User: An arginine on a helix of bacterial D-ribose pyranase sits between a charged patch and a nonpolar one. What does an antibody Fv need to bind there?

Target: MKKTTLLNQALSEVVAGMGHGDLLVIGDYGLPCPKGVRRIDLALRPGIPAFLDVVETILAELQVEAAVVARETAERNPAVQEGLTRLLGGVPVTTVSHEELKEISARAVALVRTGECTPYANVILRAGVTF

Starting Fv: VH: EVQLVQSGAEVKKPGESLKISCKGSGYDFAIKETGWVRQMPGKGLEWMGIILPLFDYIRYSPSFQGQVTISADKSITTAYLQWSSLKASDTAMYYCARIKVTYSGDRFDLWGQGTLVTVSS VL: DIVMTQTPLSSPVTLGQPASISCRSSQSLTGSDGKSQLSWLQQRPGQPPRLLIYEGSKRQSGVPDRFSGSGAGTDFTLKISRVEAEDVGVYYCMQGLTLPPTFGGGTKVEIK

Structure prediction before any mutation:
């Protein structure tokens, strides 16, 4: 059995395969998945797994050099925004509109769908280097 | 005003290097994709590649991979197309275009005026 | 790569008369949202291309209503209801469904 915090097989595969500069989207249950982007559906039931728990688990396994969030998150979902700010730490964050975030997501290697049912709970992570 | 303004025409010899520019104005350049399109004299349009400046996310057409370099400078909202060693067959008009990326597809909704590159011995 | 085939290669038209340009793709251009990922571009002599029509039938802002697009799947048509002198140029179809985006060979519209 794996001794790491990330146990999901599909997500472990994607994280292990990501190179420098690759994009990973983590979103709420309602975030649509662009054509050509692999969806990793973690949603079990409403609220499970929570968006921030998934982000925290992924950040433990993925070196992230930059992130993108929607402007609407701070306005309409301040609890998620606060949690994202804490989890990302000193990672540079770019704020765009929700529509712009959806456009950028079309270039991601994968989109992780959580069970999060609160609005605008989405982030794009850019993989960095470990060295 | 929303526009793309390209650098002026170039006359070069084979083997010389060249870097042409495309400056975007009136929109958030860093978060919009910019593409490059070649039009050889009397011919149609060929997609060369794209850049999303926010992350330096770059994709090339297979026909142009290794033949050119696409880059951008977010601080001056400018995309670049660059050759390390020009060939006579690089003689063409080069356009930059802004790409609207949607969940189901892409379109080129804003075009620069073009840069004519002439390569002759 | 999706191959785009335009006909005719040249369309000489009497001023004030309609013009019709056809575009066929090697695969369906229907996107995941049900919209056709087909654009029409106009290139006037000595000018850059300009977006006329997107998603098969939607006019870009500032495009006159004499331009209309129709079709679905693999077959698309651009119509100009009454050709004006300023409509002279080359018209291209383009698919934006998959990378790389690909263009038709172009149709030259000219006044006879």
């Amino acid at each position: 059995m794996k001794k790491t915090t990330l146990l999901n097989q599909a997500l472990s595969e994607v994280v292990a395969g990501m190179g420098h500069g690759d994009l990973l989207v983590i979103g709420d249950y309602g975030l649509p998945c662009p054509k050509g982007v692999r969806r990793i559906d973690l949603a079990l039931r409403p609220g499970i797994p929570a968006f921030l728990d998934v982000v925290e688990t992924i950040l433990a396994e993925l070196q992230v050099e930059a992130a993108v969030v929607a402007r609407e998150t701070a306005e309409r979902n301040p609890a998620v925004q606060e949690g994202l700010t804490r989890l990302l730490g000193g990672v540079p964050v770019t704020t765009v509109s929700h529509e712009e975030l959806k456009e950028i997501s079309a270039r991601a290697v994968a989109l992780v769908r959580t069970g999060e049912c609160t609005p605008y709970a989405n982030v794009i992570l850019r993989a960095g280097v470990t060295f | 005003e929303v526009q793309l303004v390209q650098s002026g025409a170039e006359v070069k010899k084979p083997g010389e290097s060249l870097k042409i520019s495309c400056k975007g104005s009136g929109y958030d350049f860093a978060i919009k994709e910019t593409g490059w399109v070649r039009q050889m004299p009397g011919k149609g349009l060929e997609w060369m590649g794209i850049i999303l400046p926010l992350f330096d996310y770059i994709r090339y057409s297979p026909s142009f991979q290794g033949q050119v370099t696409i880059s951008a400078d977010k601080s001056i909202t400018t995309a670049y197309l660059q050759w390390s060693s020009l060939k006579a067959s690089d003689t063409a008009m080069y356009y930059c275009a802004r790409i609207k990326v949607t969940y189901s597809g892409d379109r080129f909704d804003l075009w620069g005026q073009g840069t004519l590159v002439t390569v002759s011995s | 790569d999706i191959v785009m085939t335009q006909t005719p290669l040249s369309s000489p038209v009497t001023l004030g008369q309609p013009a019709s340009i056809s575009c066929r793709s090697s695969q369906s251009l229907t996107g995941s949202d049900g919209k056709s990922q087909l654009s029409w571009l106009q290139q006037r002599p000595g000018q850059p291309p300009r977006l006329l029509i997107y998603e098969g039938s939607k006019r870009q802002s500032g495009v006159p209503d004499r331009f209309s697009g129709s079709g679905a799947g693999t077959d698309f048509t651009l119509k100009i209801s009454r050709v004006e002198a300023e409509d002279v140029g080359v018209y291209y179809c383009m698919q934006g469904l998959t990378l790389p985006p690909t263009f038709g060979g172009g149709t030259k519209v000219e006044i006879k």

Model: The structures are computed rather than measured, so every effect on binding is a prediction. H: and L: mark the binder's heavy and light chains, and unprefixed residues are the target's. Numbering is sequential along each chain.

At the start, that arginine, Arg107, forms salt bridges with H:Glu33 and H:Asp106. Glu103 pairs with H:Lys32 and H:Lys100, while H:Phe55 rests against Leu23, Ala66, Val68 and Arg126.

User: Might a candidate with asparagine in place of H:Tyr57 and glutamate in place of H:Tyr103 bind more poorly?

Model: No, it is predicted to bind better and becomes the working design. In CDR-H2, H:Asn57 gives up the tyrosine's contact with Arg107, whose backbone gains a hydrogen bond from H:Arg59. In CDR-H3, H:Glu103 loses Pro34 and Lys102 but keeps Pro32 and a backbone hydrogen bond with Lys35. Either edit could be responsible.

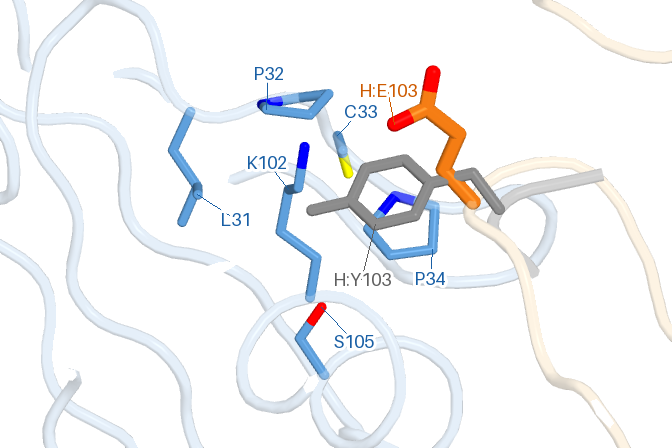
Glutamate (orange) in place of H:Tyr103 (gray), with target residues including Pro32, Pro34 and Lys102 in blue. Dashes in these pictures mark polar contacts in a single prediction; the discussion ignores those that don't recur across predictions.

User: Characterise the outcome of arginine in place of H:Ser104 and isoleucine in place of H:Asp106.

Model: Predicted binding is greatly impaired, so both CDR-H3 edits are dropped. No reliable bound structure emerges. The serine only grazes Lys35, but arginine there might repel it, and isoleucine cannot keep the aspartate's salt bridge to Arg107.

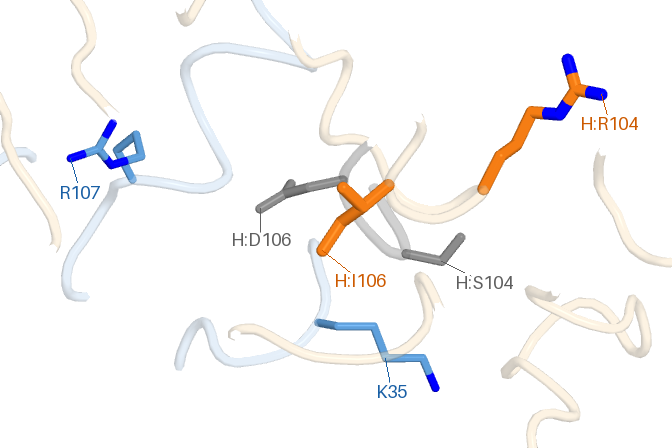
Arginine in place of H:Ser104 and isoleucine in place of H:Asp106, with Lys35 and Arg107.

User: Would I regret ordering alanine in place of H:Val101 and glutamate in place of L:Leu97?

Model: No, modelled binding improves, and both carry forward. In CDR-L3, L:Glu97 keeps the leucine's contact with Lys35 and adds a salt bridge, a plausible benefit that is not tested alone. The smaller H:Ala101 in CDR-H3 still touches Glu103 but no longer Arg107, and the H:Arg59 hydrogen bond disappears.

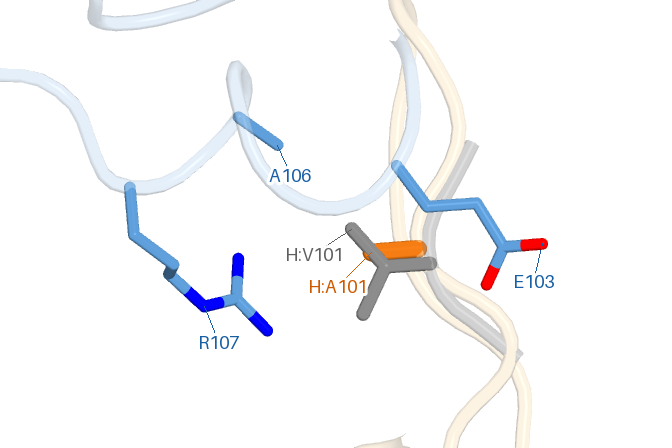
Alanine in place of H:Val101, with Glu103, Ala106 and Arg107.

User: Are valine in place of H:Leu52 and valine in place of L:Ser32 bad news for binding?

Model: Yes, the prediction is very bad news, and the working design stands. The original residues only brush Ile104 and Cys33, respectively, and the candidate cannot be placed with confidence. The contacts do not explain so large a loss.

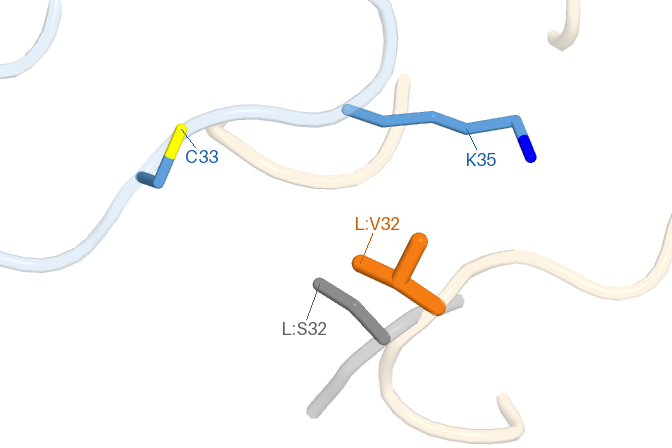
Valine in place of L:Ser32, with Cys33 and Lys35.

User: Does a candidate with valine in place of H:Ile31 and asparagine in place of L:Ser36 beat the working design?

Model: Yes, it is the better predicted binder and takes over. In CDR-H1, H:Val31 touches Val96 and Glu100 as isoleucine does, and neither light-chain residue has a lasting target contact. Elsewhere, H:Lys32 settles against Glu103 and H:Arg59 against Arg107, although H:Asp28 nears the like-charged Glu100. The cause of the gain is unclear.

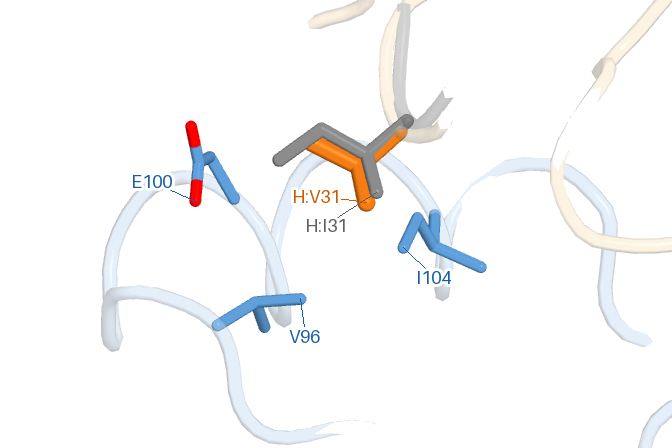
Valine in place of H:Ile31, with Val96, Glu100 and Ile104.

User: Might arginine in place of H:Lys32 and glutamate in place of H:Asp106 weaken binding?

Model: Yes, poorer binding is expected, so neither is kept. Both preserve charge and their respective salt bridges to Glu103 and Arg107. H:Arg59 loses its contact with Arg107, which may contribute.

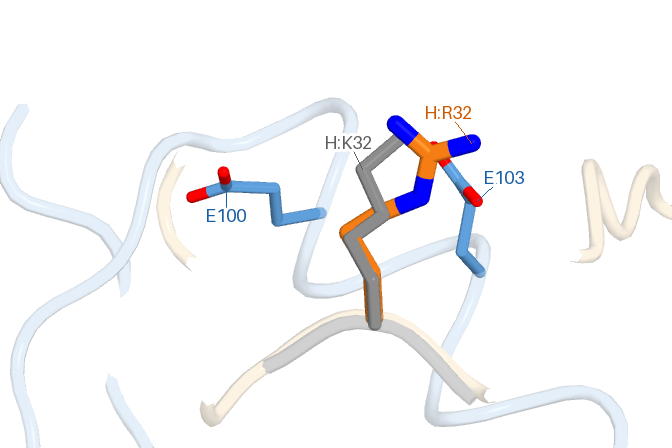
Arginine in place of H:Lys32, with Glu100 and Glu103.

User: Characterise the outcome of glutamate in place of H:Asp106 with tyrosine in place of L:Lys35.

Model: Computed binding is impaired, and the working design stays. The Arg107 salt bridge persists, and the CDR-L1 position has no stable target contact before or after, leaving the decline unexplained.

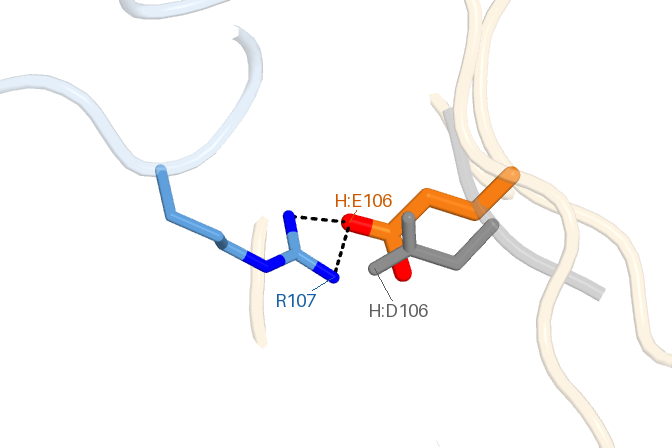
Glutamate in place of H:Asp106, with Arg107.

User: Would I regret ordering threonine in place of H:Glu33 with glutamate in place of H:Asp106?

Model: No, predicted binding improves, and both are adopted. H:Thr33 in CDR-H1 gives up a salt bridge and scarcely reaches Arg107, while H:Glu106 keeps its own bridge. H:Ile50 and H:Leu52 now lie against Arg107, and H:Val31 reaches Ile104, though H:Leu54 leaves Thr94 and H:Arg59 leaves Arg107. One acid plus nonpolar packing may suit this arginine better than two acids.

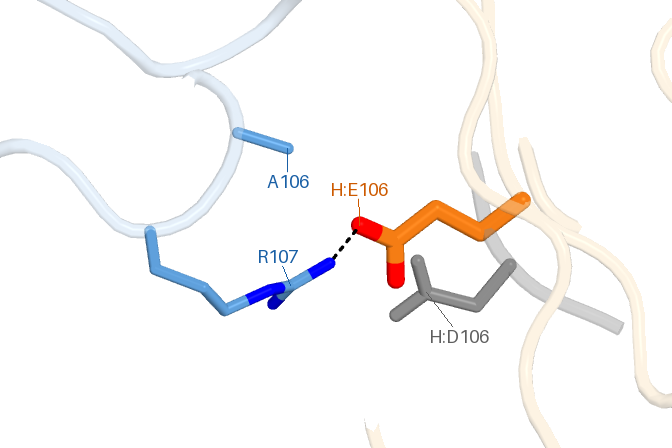
Glutamate in place of H:Asp106, with Ala106 and Arg107.

User: Are tyrosine in place of H:Val31 and arginine in place of H:Lys32 bad news?

Model: No, the prediction is good news, and both join the working design. The larger H:Tyr31 spans Thr94 and Val96 as well as Glu100 and Ile104, while H:Arg32 maintains the Glu103 salt bridge. H:Ala101 trades packing on Glu103 for a backbone hydrogen bond, H:Thr102 bonds backbone to backbone with Lys35, and H:Asp28 touches Glu100. Broader coverage may help, but neither edit is isolated.

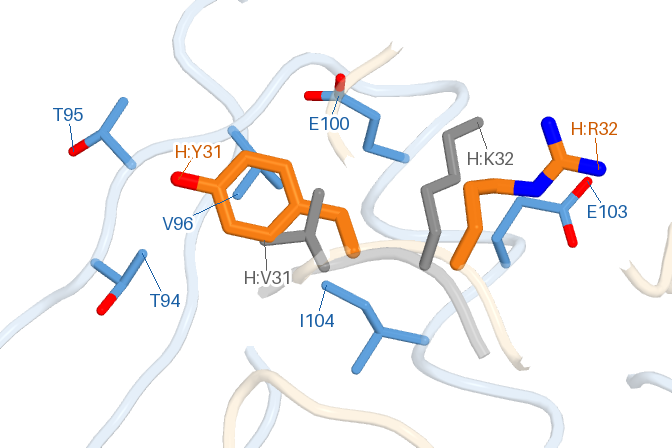
Tyrosine in place of H:Val31 and arginine in place of H:Lys32, with Thr94, Val96, Glu100, Glu103 and Ile104.

User: Do glutamate in place of H:Thr33 and lysine in place of H:Phe55 make a better binder?

Model: No, a far poorer one is predicted, and it is set aside. Its bound arrangement is uncertain. Lysine would bring a charge to the phenylalanine's largely nonpolar site beside Arg126, and glutamate might disturb the packing around Arg107, which the threonine now touches.

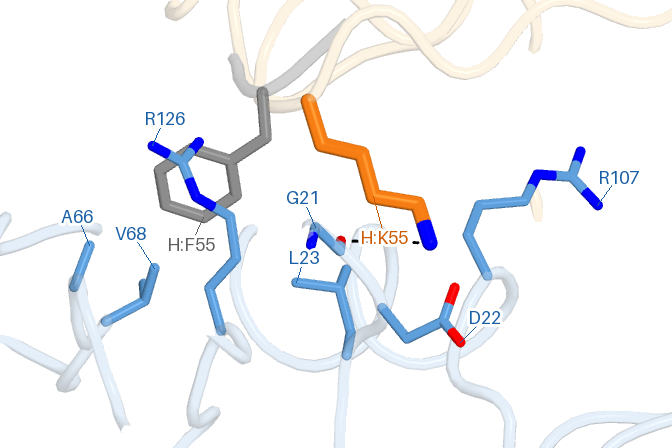
Lysine in place of H:Phe55, with Leu23, Ala66, Val68 and Arg126.

User: Might lysine in place of H:Arg32 and lysine in place of H:Glu103 give poorer binding?

Model: Yes, poorer binding is expected, and neither carries forward. Both positions keep their contacts, but H:Thr102 loses its backbone bond with Lys35. A new positive charge near that target lysine may be unfavorable.

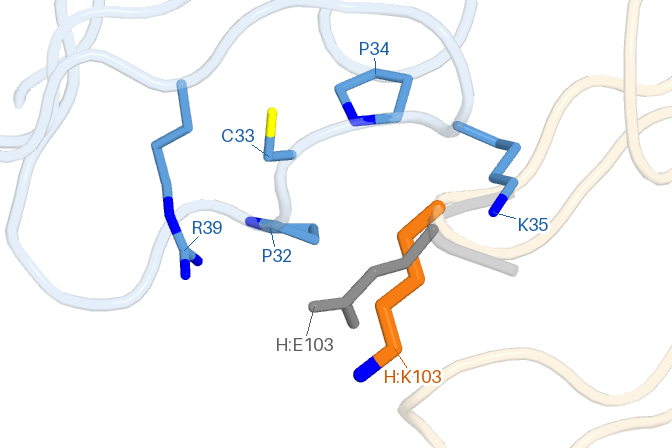
Lysine in place of H:Glu103, with Pro32, Lys35 and Arg39.

User: Characterise the outcome of aspartate in place of H:Leu54 and valine in place of H:Ala101.

Model: Modelled binding is severely impaired, so the working design holds. There is no trustworthy complex to inspect. Aspartate would be a poor substitute for leucine against nonpolar Ile104, and valine might disrupt the alanine's backbone bond to Glu103.

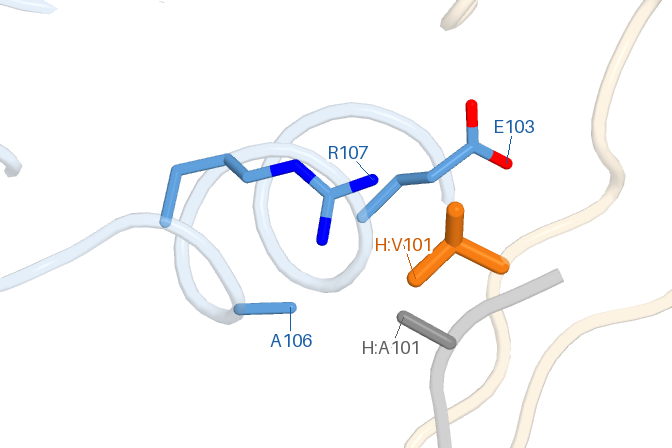
Valine in place of H:Ala101, with Glu103, Ala106 and Arg107.

User: Would I regret ordering leucine in place of H:Phe55 and glutamine in place of H:Ser104?

Model: Probably; predicted binding worsens, and both are discarded. Leucine retains most of the ring's contacts but misses Ala66, while glutamine, like serine, only skims Lys35. H:Tyr31 loses Thr94 and Ile104, H:Asp28 loses its packing on Glu100, and H:Leu54 picks up Thr94, suggesting a shifted fit.

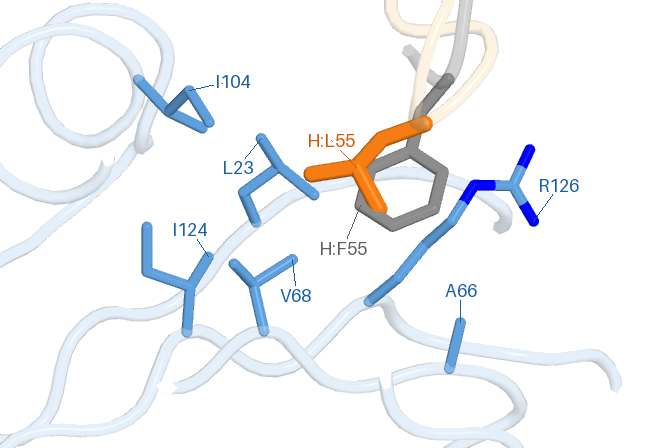
Leucine in place of H:Phe55, with Leu23, Ala66, Val68 and Arg126.

User: Are valine in place of H:Ile50 and valine in place of H:Phe55 bad news?

Model: Yes, expected binding falls sharply, and neither is retained. No dependable placement emerges. Both edits shrink CDR-H2 side chains, possibly leaving gaps where isoleucine meets Arg107 and phenylalanine covers Leu23, Ala66 and Val68.

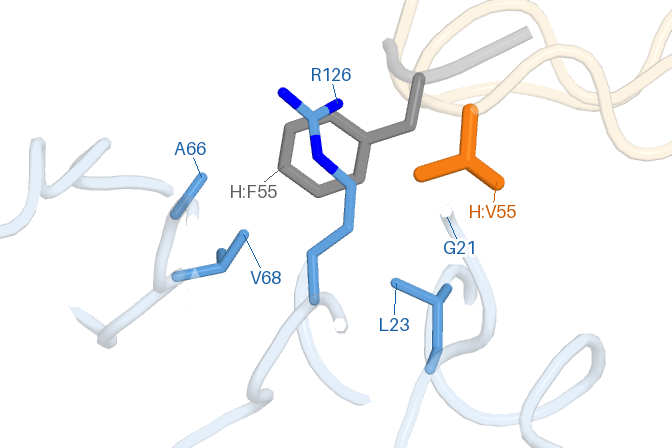
Valine in place of H:Phe55, with Leu23, Ala66, Val68 and Arg126.

User: Does a candidate with leucine in place of H:Phe55 and tyrosine in place of H:Glu103 beat the working design?

Model: No, it is predicted to bind far worse and is dropped. Leucine again misses Ala66, with the same shifts elsewhere. Tyrosine keeps Pro32 and the Lys35 backbone bond, so the contacts do not explain the steeper fall, though losing a negative charge near Lys35 might.

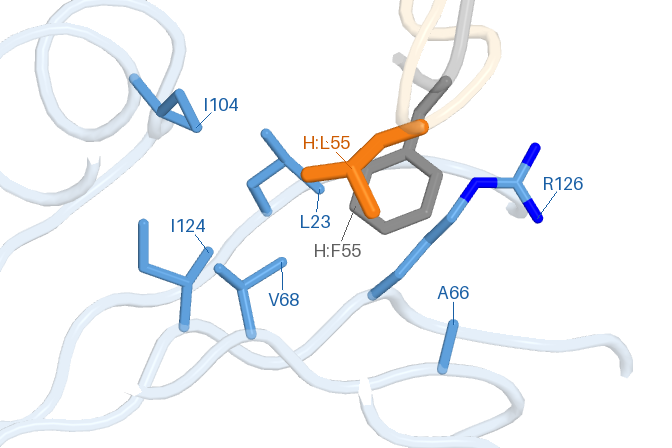
Leucine in place of H:Phe55, with Leu23, Ala66, Val68 and Arg126.

User: Might phenylalanine in place of H:Asn57 and aspartate in place of H:Glu106 weaken binding?

Model: Yes, much poorer binding is expected, and neither is kept. In the working design, H:Asn57 now touches Leu23 and hydrogen-bonds to the Gly21 backbone. Phenylalanine lacks that polar group and lies against Arg107 instead. The shorter aspartate keeps its salt bridge, while H:Tyr31 loses Ile104. Either edit may contribute.

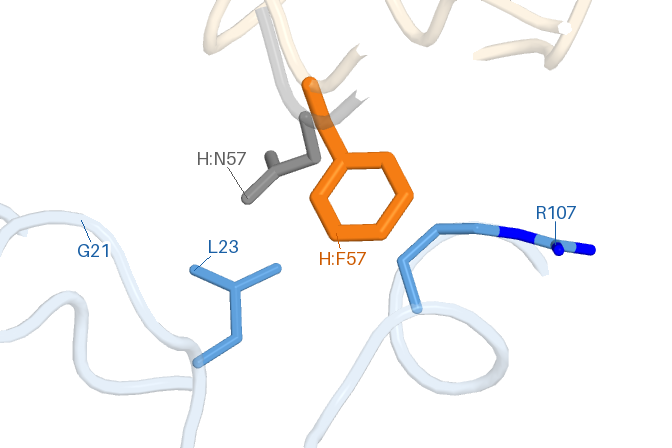
Phenylalanine in place of H:Asn57, with Gly21, Leu23 and Arg107.

User: Which design is best overall, and what does this target want?

Model: The best is the working design that gains H:Tyr31 and H:Arg32, predicted to bind far better than the start, with a confidently modelled interface. It also carries H:Thr33, H:Asn57, H:Ala101, H:Glu103, H:Glu106, L:Asn36 and L:Glu97.

Its sequence: VH: EVQLVQSGAEVKKPGESLKISCKGSGYDFAYRTTGWVRQMPGKGLEWMGIILPLFDNIRYSPSFQGQVTISADKSITTAYLQWSSLKASDTAMYYCARIKATESGERFDLWGQGTLVTVSS VL: DIVMTQTPLSSPVTLGQPASISCRSSQSLTGSDGKNQLSWLQQRPGQPPRLLIYEGSKRQSGVPDRFSGSGAGTDFTLKISRVEAEDVGVYYCMQGETLPPTFGGGTKVEIK

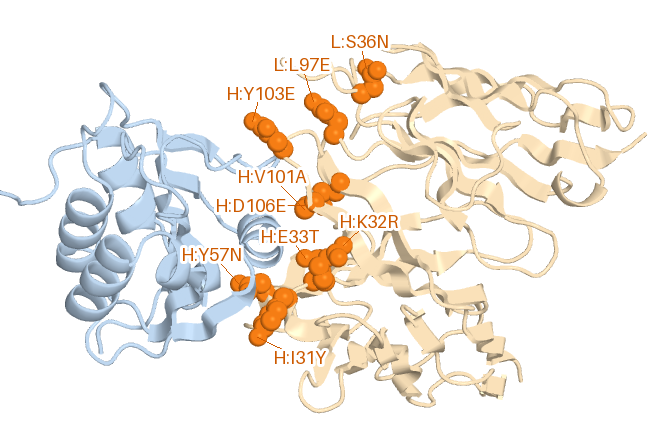
The whole final complex, with the target pale blue, the binder pale orange and side chains that differ from the start as orange spheres.

Because the edits come in pairs, preferences at single positions are inferences. The predictions favor aromatic rings on two patches: H:Phe55 over Leu23, Ala66 and Val68, and H:Tyr31 across Thr94, Val96 and Ile104, with nonpolar H:Leu54 also covering Ile104. Around Arg107, they favor one acid, H:Glu106, with packing from H:Thr33, H:Ile50 and H:Leu52.

They also favor complementary charges, with H:Arg32 and H:Lys100 facing the target's Glu103, and L:Glu97 and H:Glu103 near its Lys35. Polar H:Asn57 bonds to Gly21, and the CDR-H3 backbone bonds to Glu103 and Lys35. They argue against shrinking or charging H:Phe55, trimming or charging its nonpolar CDR-H2 neighbors, removing the CDR-H3 acid that meets Arg107, and placing positive charge near Lys35.